Designing a minibinder for indolepyruvate oxidoreductase subunit beta

An exposed strand offers backbone hydrogen bonds to any strand that lies beside it, but a binder must also suit the greasy, polar and charged groups nearby. That is the problem posed by this site on indolepyruvate oxidoreductase subunit beta, from Bacillota. All structures and binding changes here come from computer prediction, with nothing measured at the bench.

Target: MKSDIVISGVGGQGSILASRALAGAAIAKGLHVLTSEVIGMAQREGPVTSHIRIGNNLSGALIPDYTADYLISLELSETVRNLSKLRPGGTVITSKTAIIPTSVQLGLSKYDQEIYVQYIKEQTEKAIFLDLESLSLQAGNPRAGNVVIMGAFSTCPGLPLQGEQILQAILQLVPERYRNINTHAFELGRQAMEEF

Starting binder: MDIIKELIKEFGDRLKIEIDDDGSVVVTFRYDDDDDDDGEPSIRFRFGNKDSPNYEKDLEEALKQFRKLAREFLKELQ

Predicted complex (target, then binder):
Amino acid sequence: MKSDIVISGVGGQGSILASRALAGAAIAKGLHVLTSEVIGMAQREGPVTSHIRIGNNLSGALIPDYTADYLISLELSETVRNLSKLRPGGTVITSKTAIIPTSVQLGLSKYDQEIYVQYIKEQTEKAIFLDLESLSLQAGNPRAGNVVIMGAFSTCPGLPLQGEQILQAILQLVPERYRNINTHAFELGRQAMEEF
Amino acid sequence: MDIIKELIKEFGDRLKIEIDDDGSVVVTFRYDDDDDDDGEPSIRFRFGNKDSPNYEKDLEEALKQFRKLAREFLKELQ
């Protein structure tokens, strides 16, 4: 069994913690895993993209276009940028919020998000949009959107990892004082998926 | 593995190879060898569970991908 997962976002959103958690969970379960993480100028200014490949016969650490089983995105415009990585019938779980430069935000912010959402729905049959801002605040940490979306991701069928394994890997990577908040954020993400 | 020796020769101080506590091999290319700057441009590949079938083949292919990305990154710095 092989799972190809793309995690996307912009700097400061914690996508790398999510990538490391998946890799750690896979290793702890004795699964083969290859990951790639690119930050900064080599790919695109600002974007942070991780590829996580779990299983056998991976053929490298980069996921070919139209191959990923999952696209997990912390920023709505990065979802659009990375849609070409997703295989036909693959699943998108994405923030419903775009982070737009200040010069553009003043008149177009909400309108752009509706356009992005409509485009994603036209391009994939399995797209879930999460209000990560609201859910992270509910968890007690506005920066916990990465953990919320990992909780949501953990409910997807056919994953080679159990939700508890993913949560424990996250908790190994965060300071002890944040373990209760991150456990709550993860559960909120799981609960959010019950409405879909 | 010959490609690892090639990477060391080609990228020198920009290349870091380490083994994490979980036994995974981590190969990092950094624009600057100053470890104090969070969020610096970098390329990082992680290779877990060396006992899996086809590990060597998958690792070799991944390192070729790594080299190509690192070379492209260096060109953008010129």
């Amino acid at each position: 069994m092989k799972s190809d997962i793309v995690i996307s976002g912009v700097g400061g959103q914690g996508s790398i913690l999510a990538s490391r958690a998946l890799a750690g969970a896979a290793i702890a379960k004795g699964l083969h895993v290859l990951t790639s993480e690119v930050i900064g100028m080599a790919q695109r200014e600002g974007p942070v993209t991780s590829h996580i490949r779990i299983g056998n016969n991976l053929s490298g650490a980069l996921i070919p276009d139209y191959t990923a089983d999952y696209l997990i995105s912390l920023e709505l415009s990065e979802t659009v940028r990375n849609l070409s990585k997703l295989r036909p019938g693959g699943t998108v779980i994405t923030s419903k919020t775009a982070i737009i430069p200040t010069s553009v935000q003043l008149g177009l912010s909400k309108y752009d998000q509706e356009i992005y959402v409509q485009y994603i729905k036209e391009q994939t049959e399995k797209a879930i949009f999460l209000d990560l801002e609201s859910l992270s605040l509910q968890a007690g940490n506005p920066r916990a959107g990465n953990v919320v979306i990992m909780g949501a991701f953990s409910t997807c069928p056919g994953l080679p990892l159990q939700g508890e394994q993913i949560l424990q890997a996250i908790l190994q990577l965060v300071p002890e004082r944040y373990r209760n908040i991150n456990t709550h954020a993860f559960e909120l993400g799981r609960q959010a998926m019950e409405e879909f | 593995m010959d490609i690892i020796k090639e990477l060391i020769k080609e990228f020198g101080d920009r290349l870091k190879i380490e083994i994490d506590d979980d036994g995974s091999v981590v190969v990092t290319f950094r624009y600057d060898d100053d470890d104090d700057d969070d969020g610096e441009p970098s390329i990082r590949f992680r290779f877990g569970n060396k006992d899996s079938p086809n590990y060597e083949k998958d690792l070799e292919e991944a390192l070729k991908q790594f080299r190509k990305l690192a070379r492209e990154f260096l060109k953008e710095l010129q």

The binder's third strand pairs with target residues Val33 to Ile39, while its second helix lies along the target loop from Asn57 to Leu62. Every swap is in the binder and is made on the running best, initially the starting sequence.

Problem: Binder Phe47, in the pairing strand, touches target Leu34, and helix residue Leu77 touches target Met41. Would the F47L, L77I design be predicted to bind better or worse than the running best?

Solution: Neither; about the same. Leu47 still meets target Leu34, while Ile77 only grazes Met41. The Leu34 contact apparently needs no aromatic ring.

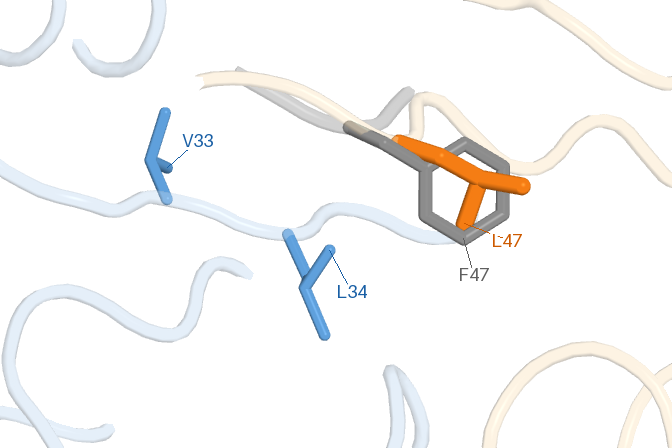
F47L beside target Val33 and Leu34, with the old side chain gray, the new one orange and target residues blue. Only one of the repeated predictions is pictured each time, with dashes for its possible hydrogen bonds; the text counts only contacts that most of the models share.

Problem: The backbone of binder Gly48 hydrogen-bonds to target His32 and Val33. I'm tempted to drop G48M from the panel. Would that mean missing a better predicted binder?

Solution: No, drop it; modelled binding declines. Met48 reaches target Ile27 and keeps the Val33 bond but loses His32. A side chain here may disturb a backbone arrangement that glycine adopts easily.

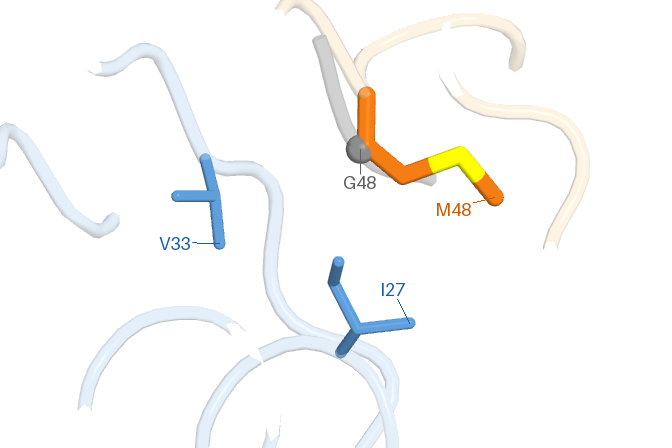
G48M with target Ile27 and Val33.

Problem: Binder loop residue Asn54 hydrogen-bonds to target Asn57. True or false: N54S changes predicted binding very little.

Solution: False; predicted binding improves. Ser54 nestles against target Asn57 and bonds to its backbone, and binder Ser52 gains a bond to target Asn56. The two loops probably fit more closely. N54S joins the running best.

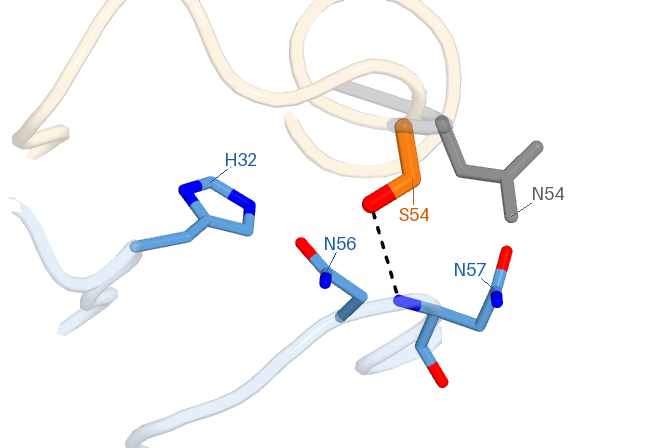
N54S with target His32, Asn56 and Asn57.

Problem: Binder Asp36, in a loop, has no lasting target contact, while helix residue Ala62 rests against target Gly60 and Ala61. Would D36P with A62S be a predicted gain or loss?

Solution: Neither one. Pro36 stays off the interface. Ser62 keeps target Gly60 and bonds to the Ala61 backbone, perhaps only repaying the cost of taking its hydroxyl out of water.

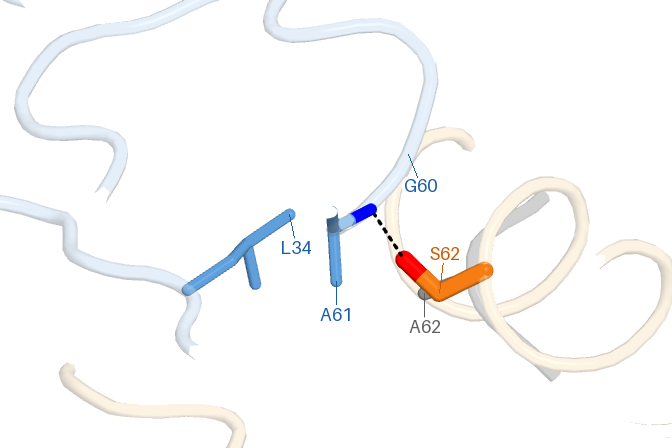
A62S with target Leu34, Gly60 and Ala61.

Problem: Binder Arg44 pairs backbones and forms a salt bridge with target Glu37, and Phe45 sits against target Ser36, Ala61 and Leu62. Is modelled binding impaired by R44F with F45Y?

Solution: Yes, severely. Phe44 keeps the backbone pairing but cannot form the salt bridge, and both Tyr45 and binder Leu69 lose target Leu62. The missing charge, the added hydroxyl or both could be responsible.

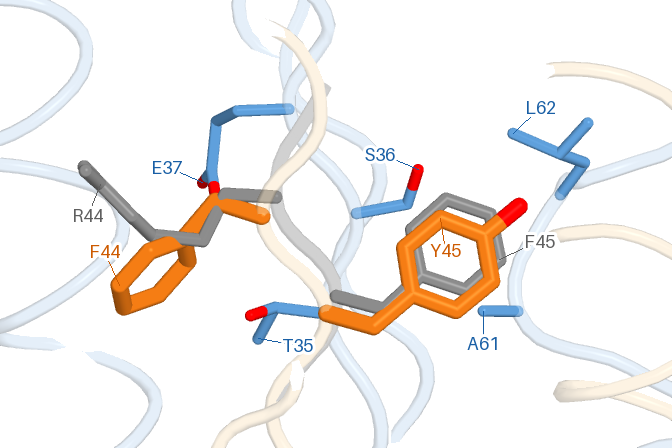
R44F and F45Y with target Thr35, Ser36, Glu37, Ala61 and Leu62.

Problem: Binder Ser24, in the second strand, just brushes target Ile27, and helix residue Phe73 touches target Met41. Would S24F with F73V be expected to bind better or worse?

Solution: Worse. Phe24 spreads over target Ala23, Ile27 and Val33, but Val73 hardly reaches Met41, and binder Asp22 and Leu69 lose their contacts. The new greasy surface seems not to cover those losses.

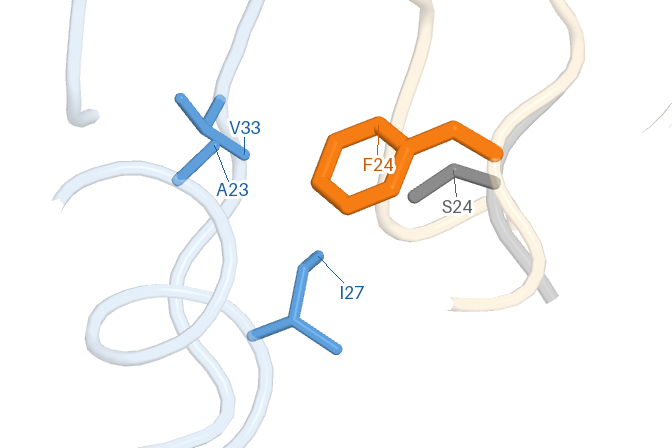
S24F with target Ala23, Ile27 and Val33.

Problem: In the binder helix, Lys57 makes no lasting contact, while Asp58 hydrogen-bonds to target His32 and the backbone of Leu58 and Ser59. Would skipping K57Y with D58E mean missing a better predicted binder?

Solution: No; computed binding falls sharply. Tyr57 finds no partner. Glu58 bonds to the target backbone at Asn57 and Leu58, giving up His32 and Ser59, and neighboring loop contacts disappear. The longer acid is the likelier culprit, though it is not isolated.

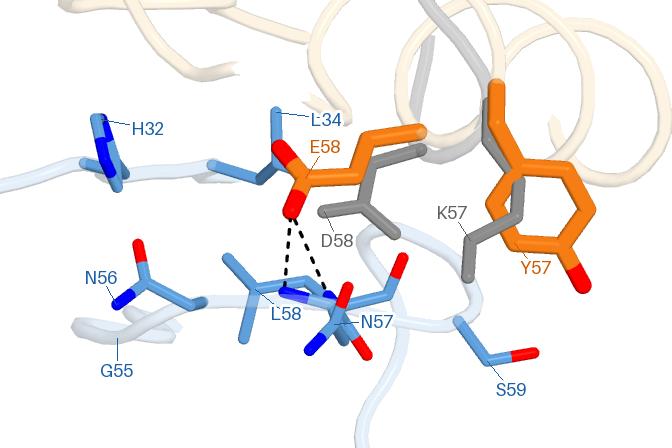
K57Y and D58E with target His32, Leu34 and the stretch from Gly55 to Ser59.

Problem: Binder Phe47 touches target Leu34, and helix residue Leu74 has no steady partner. True or false: F47I with L74Y changes predicted binding very little.

Solution: True. Ile47 maintains the Leu34 contact and Tyr74 stays clear of the target. Position 47 again seems content with another hydrophobic side chain.

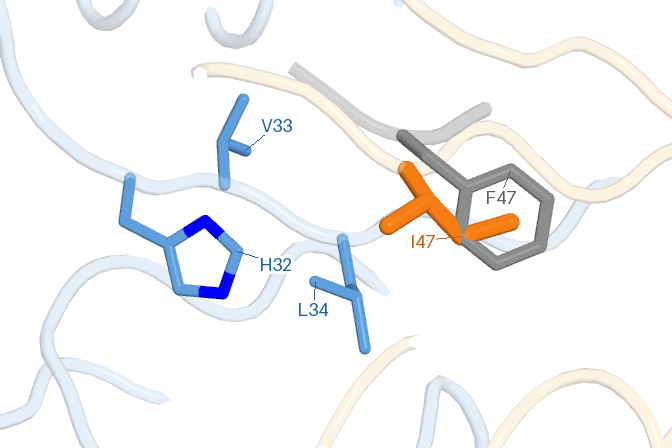
F47I with target His32, Val33 and Leu34.

Problem: In the binder's loops, Asp22 touches target Ile27, while Ser52 touches target His32 and bonds to Asn56. Would D22F with S52Q be a modelled gain or loss?

Solution: A loss. Phe22 leaves Ile27 for target Gly24, Ala169, Gln172 and Leu173. Gln52 trades Asn56 for the target's Gly30 backbone. New contacts appear at both positions, so the contacts alone do not explain the decline.

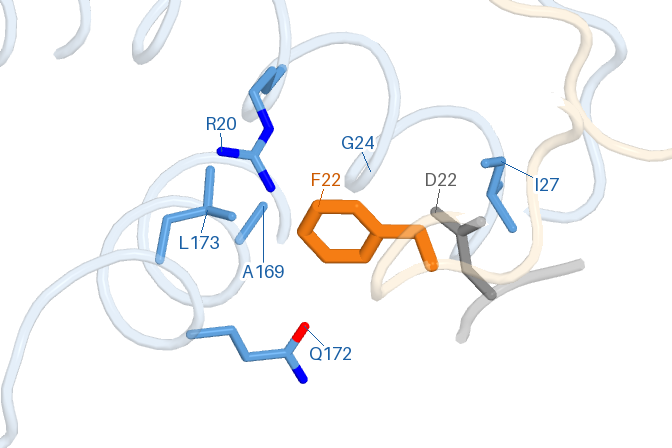
D22F with target Arg20, Gly24, Ile27, Ala169, Gln172 and Leu173.

Problem: Binder Asp58 bonds to target His32 and the Leu58 and Ser59 backbone, and Ala62 lies against target Gly60 and Ala61. Is predicted binding impaired by D58Y with A62E?

Solution: Yes, badly, and the binder can no longer be placed reliably. Both swaps put larger side chains against the target loop, so crowding is plausible, but there are no trustworthy contacts to check.

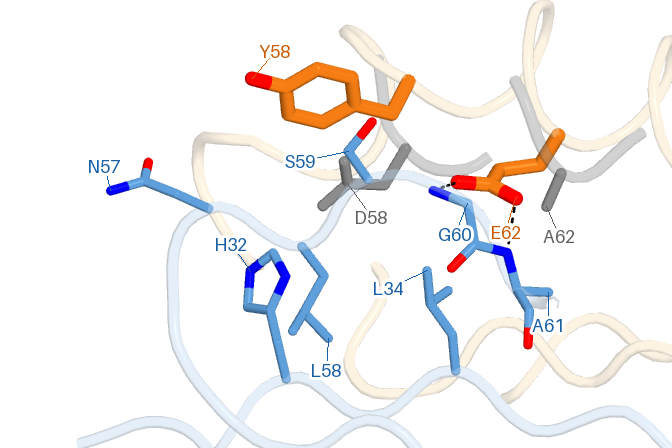
D58Y and A62E with target His32, Leu34 and the stretch from Asn57 to Ala61.

Problem: Binder Phe45 touches target Ser36, Ala61 and Leu62, while Asp58 links target His32 to the Leu58 and Ser59 backbone. Would F45Y with D58E be expected to bind better or worse?

Solution: Far worse. Tyr45 again loses target Leu62, and Glu58 again loses Ser59, although it keeps His32. Neither swap is tested alone, but the recurring losses suggest that both positions are sensitive to small changes in shape.

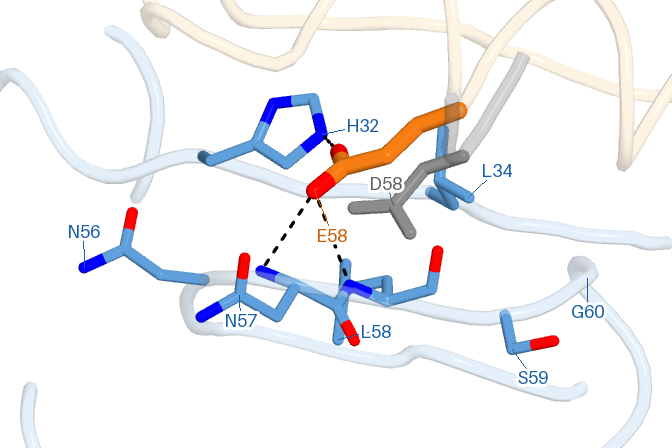
D58E with target His32, Leu34 and the stretch from Asn56 to Gly60.

Problem: Binder Arg46 pairs backbones with target Thr35 and sits near the like charge of target Arg20. If I leave R46Q off the panel, do I miss a better predicted binder?

Solution: No, it is predicted to bind about the same. Gln46 keeps the pairing and removes that repulsion, but binder Arg44 now approaches target Arg20, possibly cancelling the benefit.

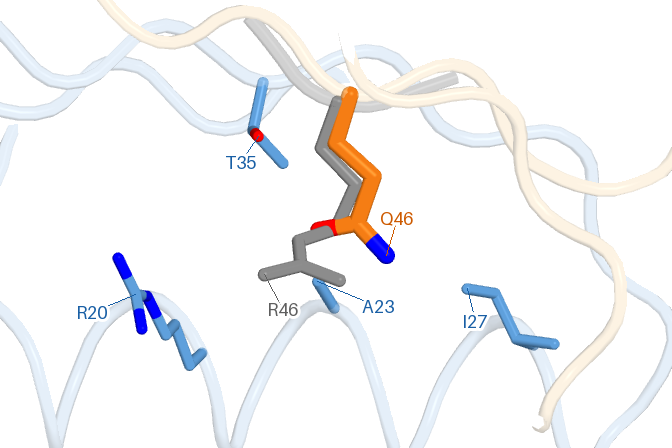
R46Q with target Arg20, Ala23, Ile27 and Thr35.

Problem: Binder Arg46 pairs with target Thr35 near Arg20, and helix residue Leu69 touches target Leu62. True or false: R46I with L69N changes modelled binding very little.

Solution: False; it deteriorates greatly, leaving no dependable binding geometry. Since glutamine is tolerated at 46, losing the charge is an unlikely cause. Isoleucine's branching or a polar Asn69 in a greasy spot could be.

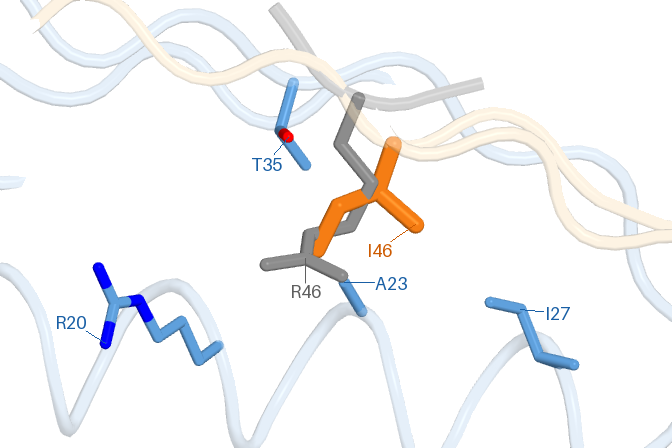
R46I with target Arg20, Ala23, Ile27 and Thr35.

Problem: Binder Phe47 touches target Leu34. Helix residue Gln65 lies across target Gly60 and Leu62, bonding to the Ala61 and Leu62 backbone. Would F47I with Q65R be a predicted gain or loss?

Solution: A large loss, with the binder's position left uncertain. F47I was tolerated earlier, so suspicion falls on Arg65, which is longer than glutamine and whose side chain cannot accept hydrogen bonds.

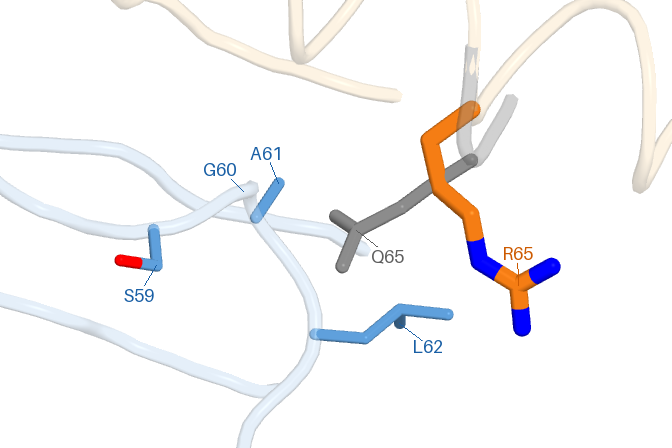
Q65R with target Ser59, Gly60, Ala61 and Leu62.

Problem: Binder Gln65 bonds to the backbone of target Ala61 and Leu62. Is computed binding impaired by Q65S alone?

Solution: Yes, drastically, and no convincing complex emerges. This single swap shows that the position matters. Serine is probably too short, and together with the arginine result this suggests a need for glutamine's particular reach and amide.

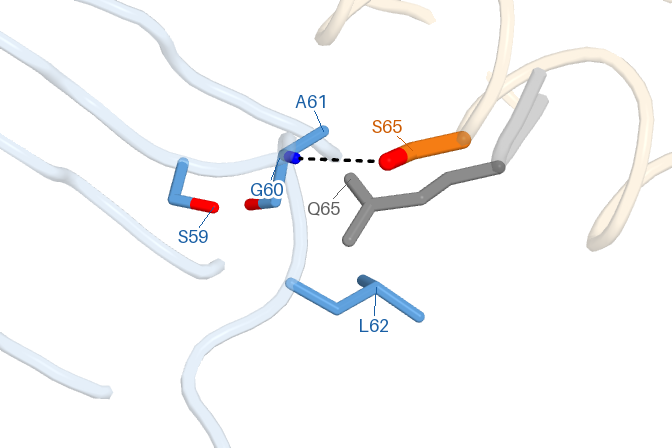
Q65S with target Ser59, Gly60, Ala61 and Leu62.

Problem: Binder Ser52 contacts target His32 and Asn56, and Ser54 bonds to the target's Asn57 backbone. Would S52L with S54E be predicted to bind better or worse?

Solution: About the same. Leu52 exchanges the Asn56 bond for contact with target Leu31, while Glu54 preserves the Asn57 backbone bond. That bond may matter more than side-chain size at 54.

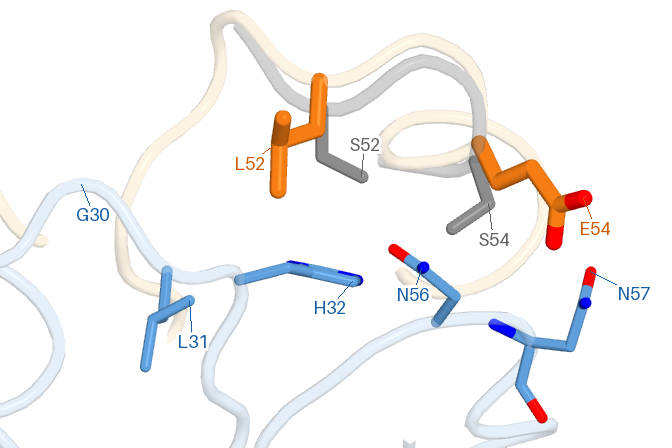
S52L and S54E with target Gly30, Leu31, His32, Asn56 and Asn57.

Problem: Binder Ser42 pairs backbones with target Ile39, and Arg46 does so with target Thr35, close to Arg20. Would dropping S42A with R46Q mean missing a better predicted binder?

Solution: Yes, keep it; modelled binding is better. Both pairings survive. Binder Glu40 gains a salt bridge to target Arg20 and contact with Ile16, and binder Tyr31 bonds to the target's Met41 backbone, though Pro41 loses Met41. R46Q alone was neutral, so S42A or the combination probably lets the adjoining loop settle differently. Both swaps are carried forward.

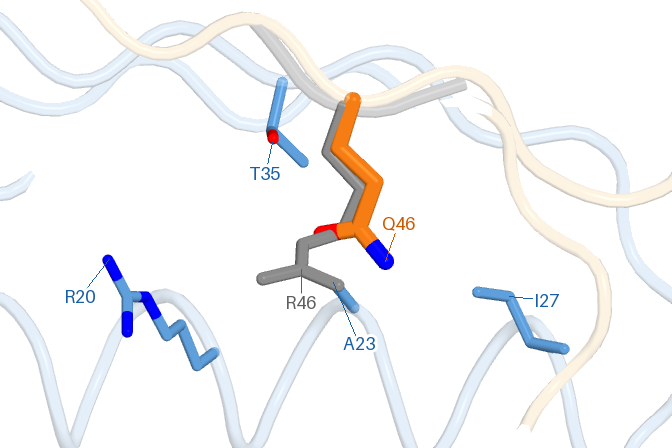
R46Q with target Arg20, Ala23, Ile27 and Thr35.

The best design overall carries S42A, R46Q and N54S. It is predicted to bind far better than the start, with a confidently modelled interface.

Final binder: MDIIKELIKEFGDRLKIEIDDDGSVVVTFRYDDDDDDDGEPAIRFQFGNKDSPSYEKDLEEALKQFRKLAREFLKELQ

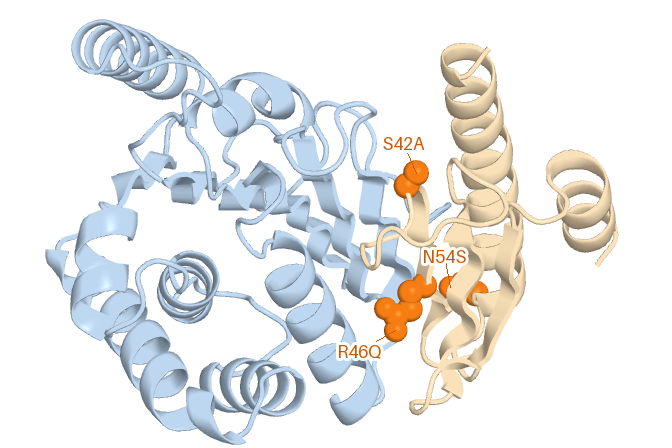
The final complex, with the target pale blue, the binder pale orange and the changed side chains as orange spheres.

The predictions favor a binder strand that pairs with target Val33, Thr35, Glu37 and Ile39, ending in Gly48 beside target His32. Along that strand they favor keeping Arg44 for target Glu37, Phe45 for target Leu62, and a hydrophobic residue at 47 for target Leu34. Ala42 and Gln46 work as a pair, with binder Glu40 meeting target Arg20.

Against the target loop from Asn57 to Leu62, the models prefer precise polar contacts: binder Ser54 for the Asn57 backbone, Asp58 for His32 and the Ser59 backbone, and, most clearly, Gln65 for the Ala61 and Leu62 backbone. Binder position 62 is safest small, and 69 and 73 are safest left large and hydrophobic. The things to avoid are replacing Gln65, adding bulk at 48 and, on the evidence of paired swaps, lengthening Asp58 or adding a hydroxyl to Phe45. Designs with new aromatic contacts around the target helix bearing Ile27 bring no predicted reward.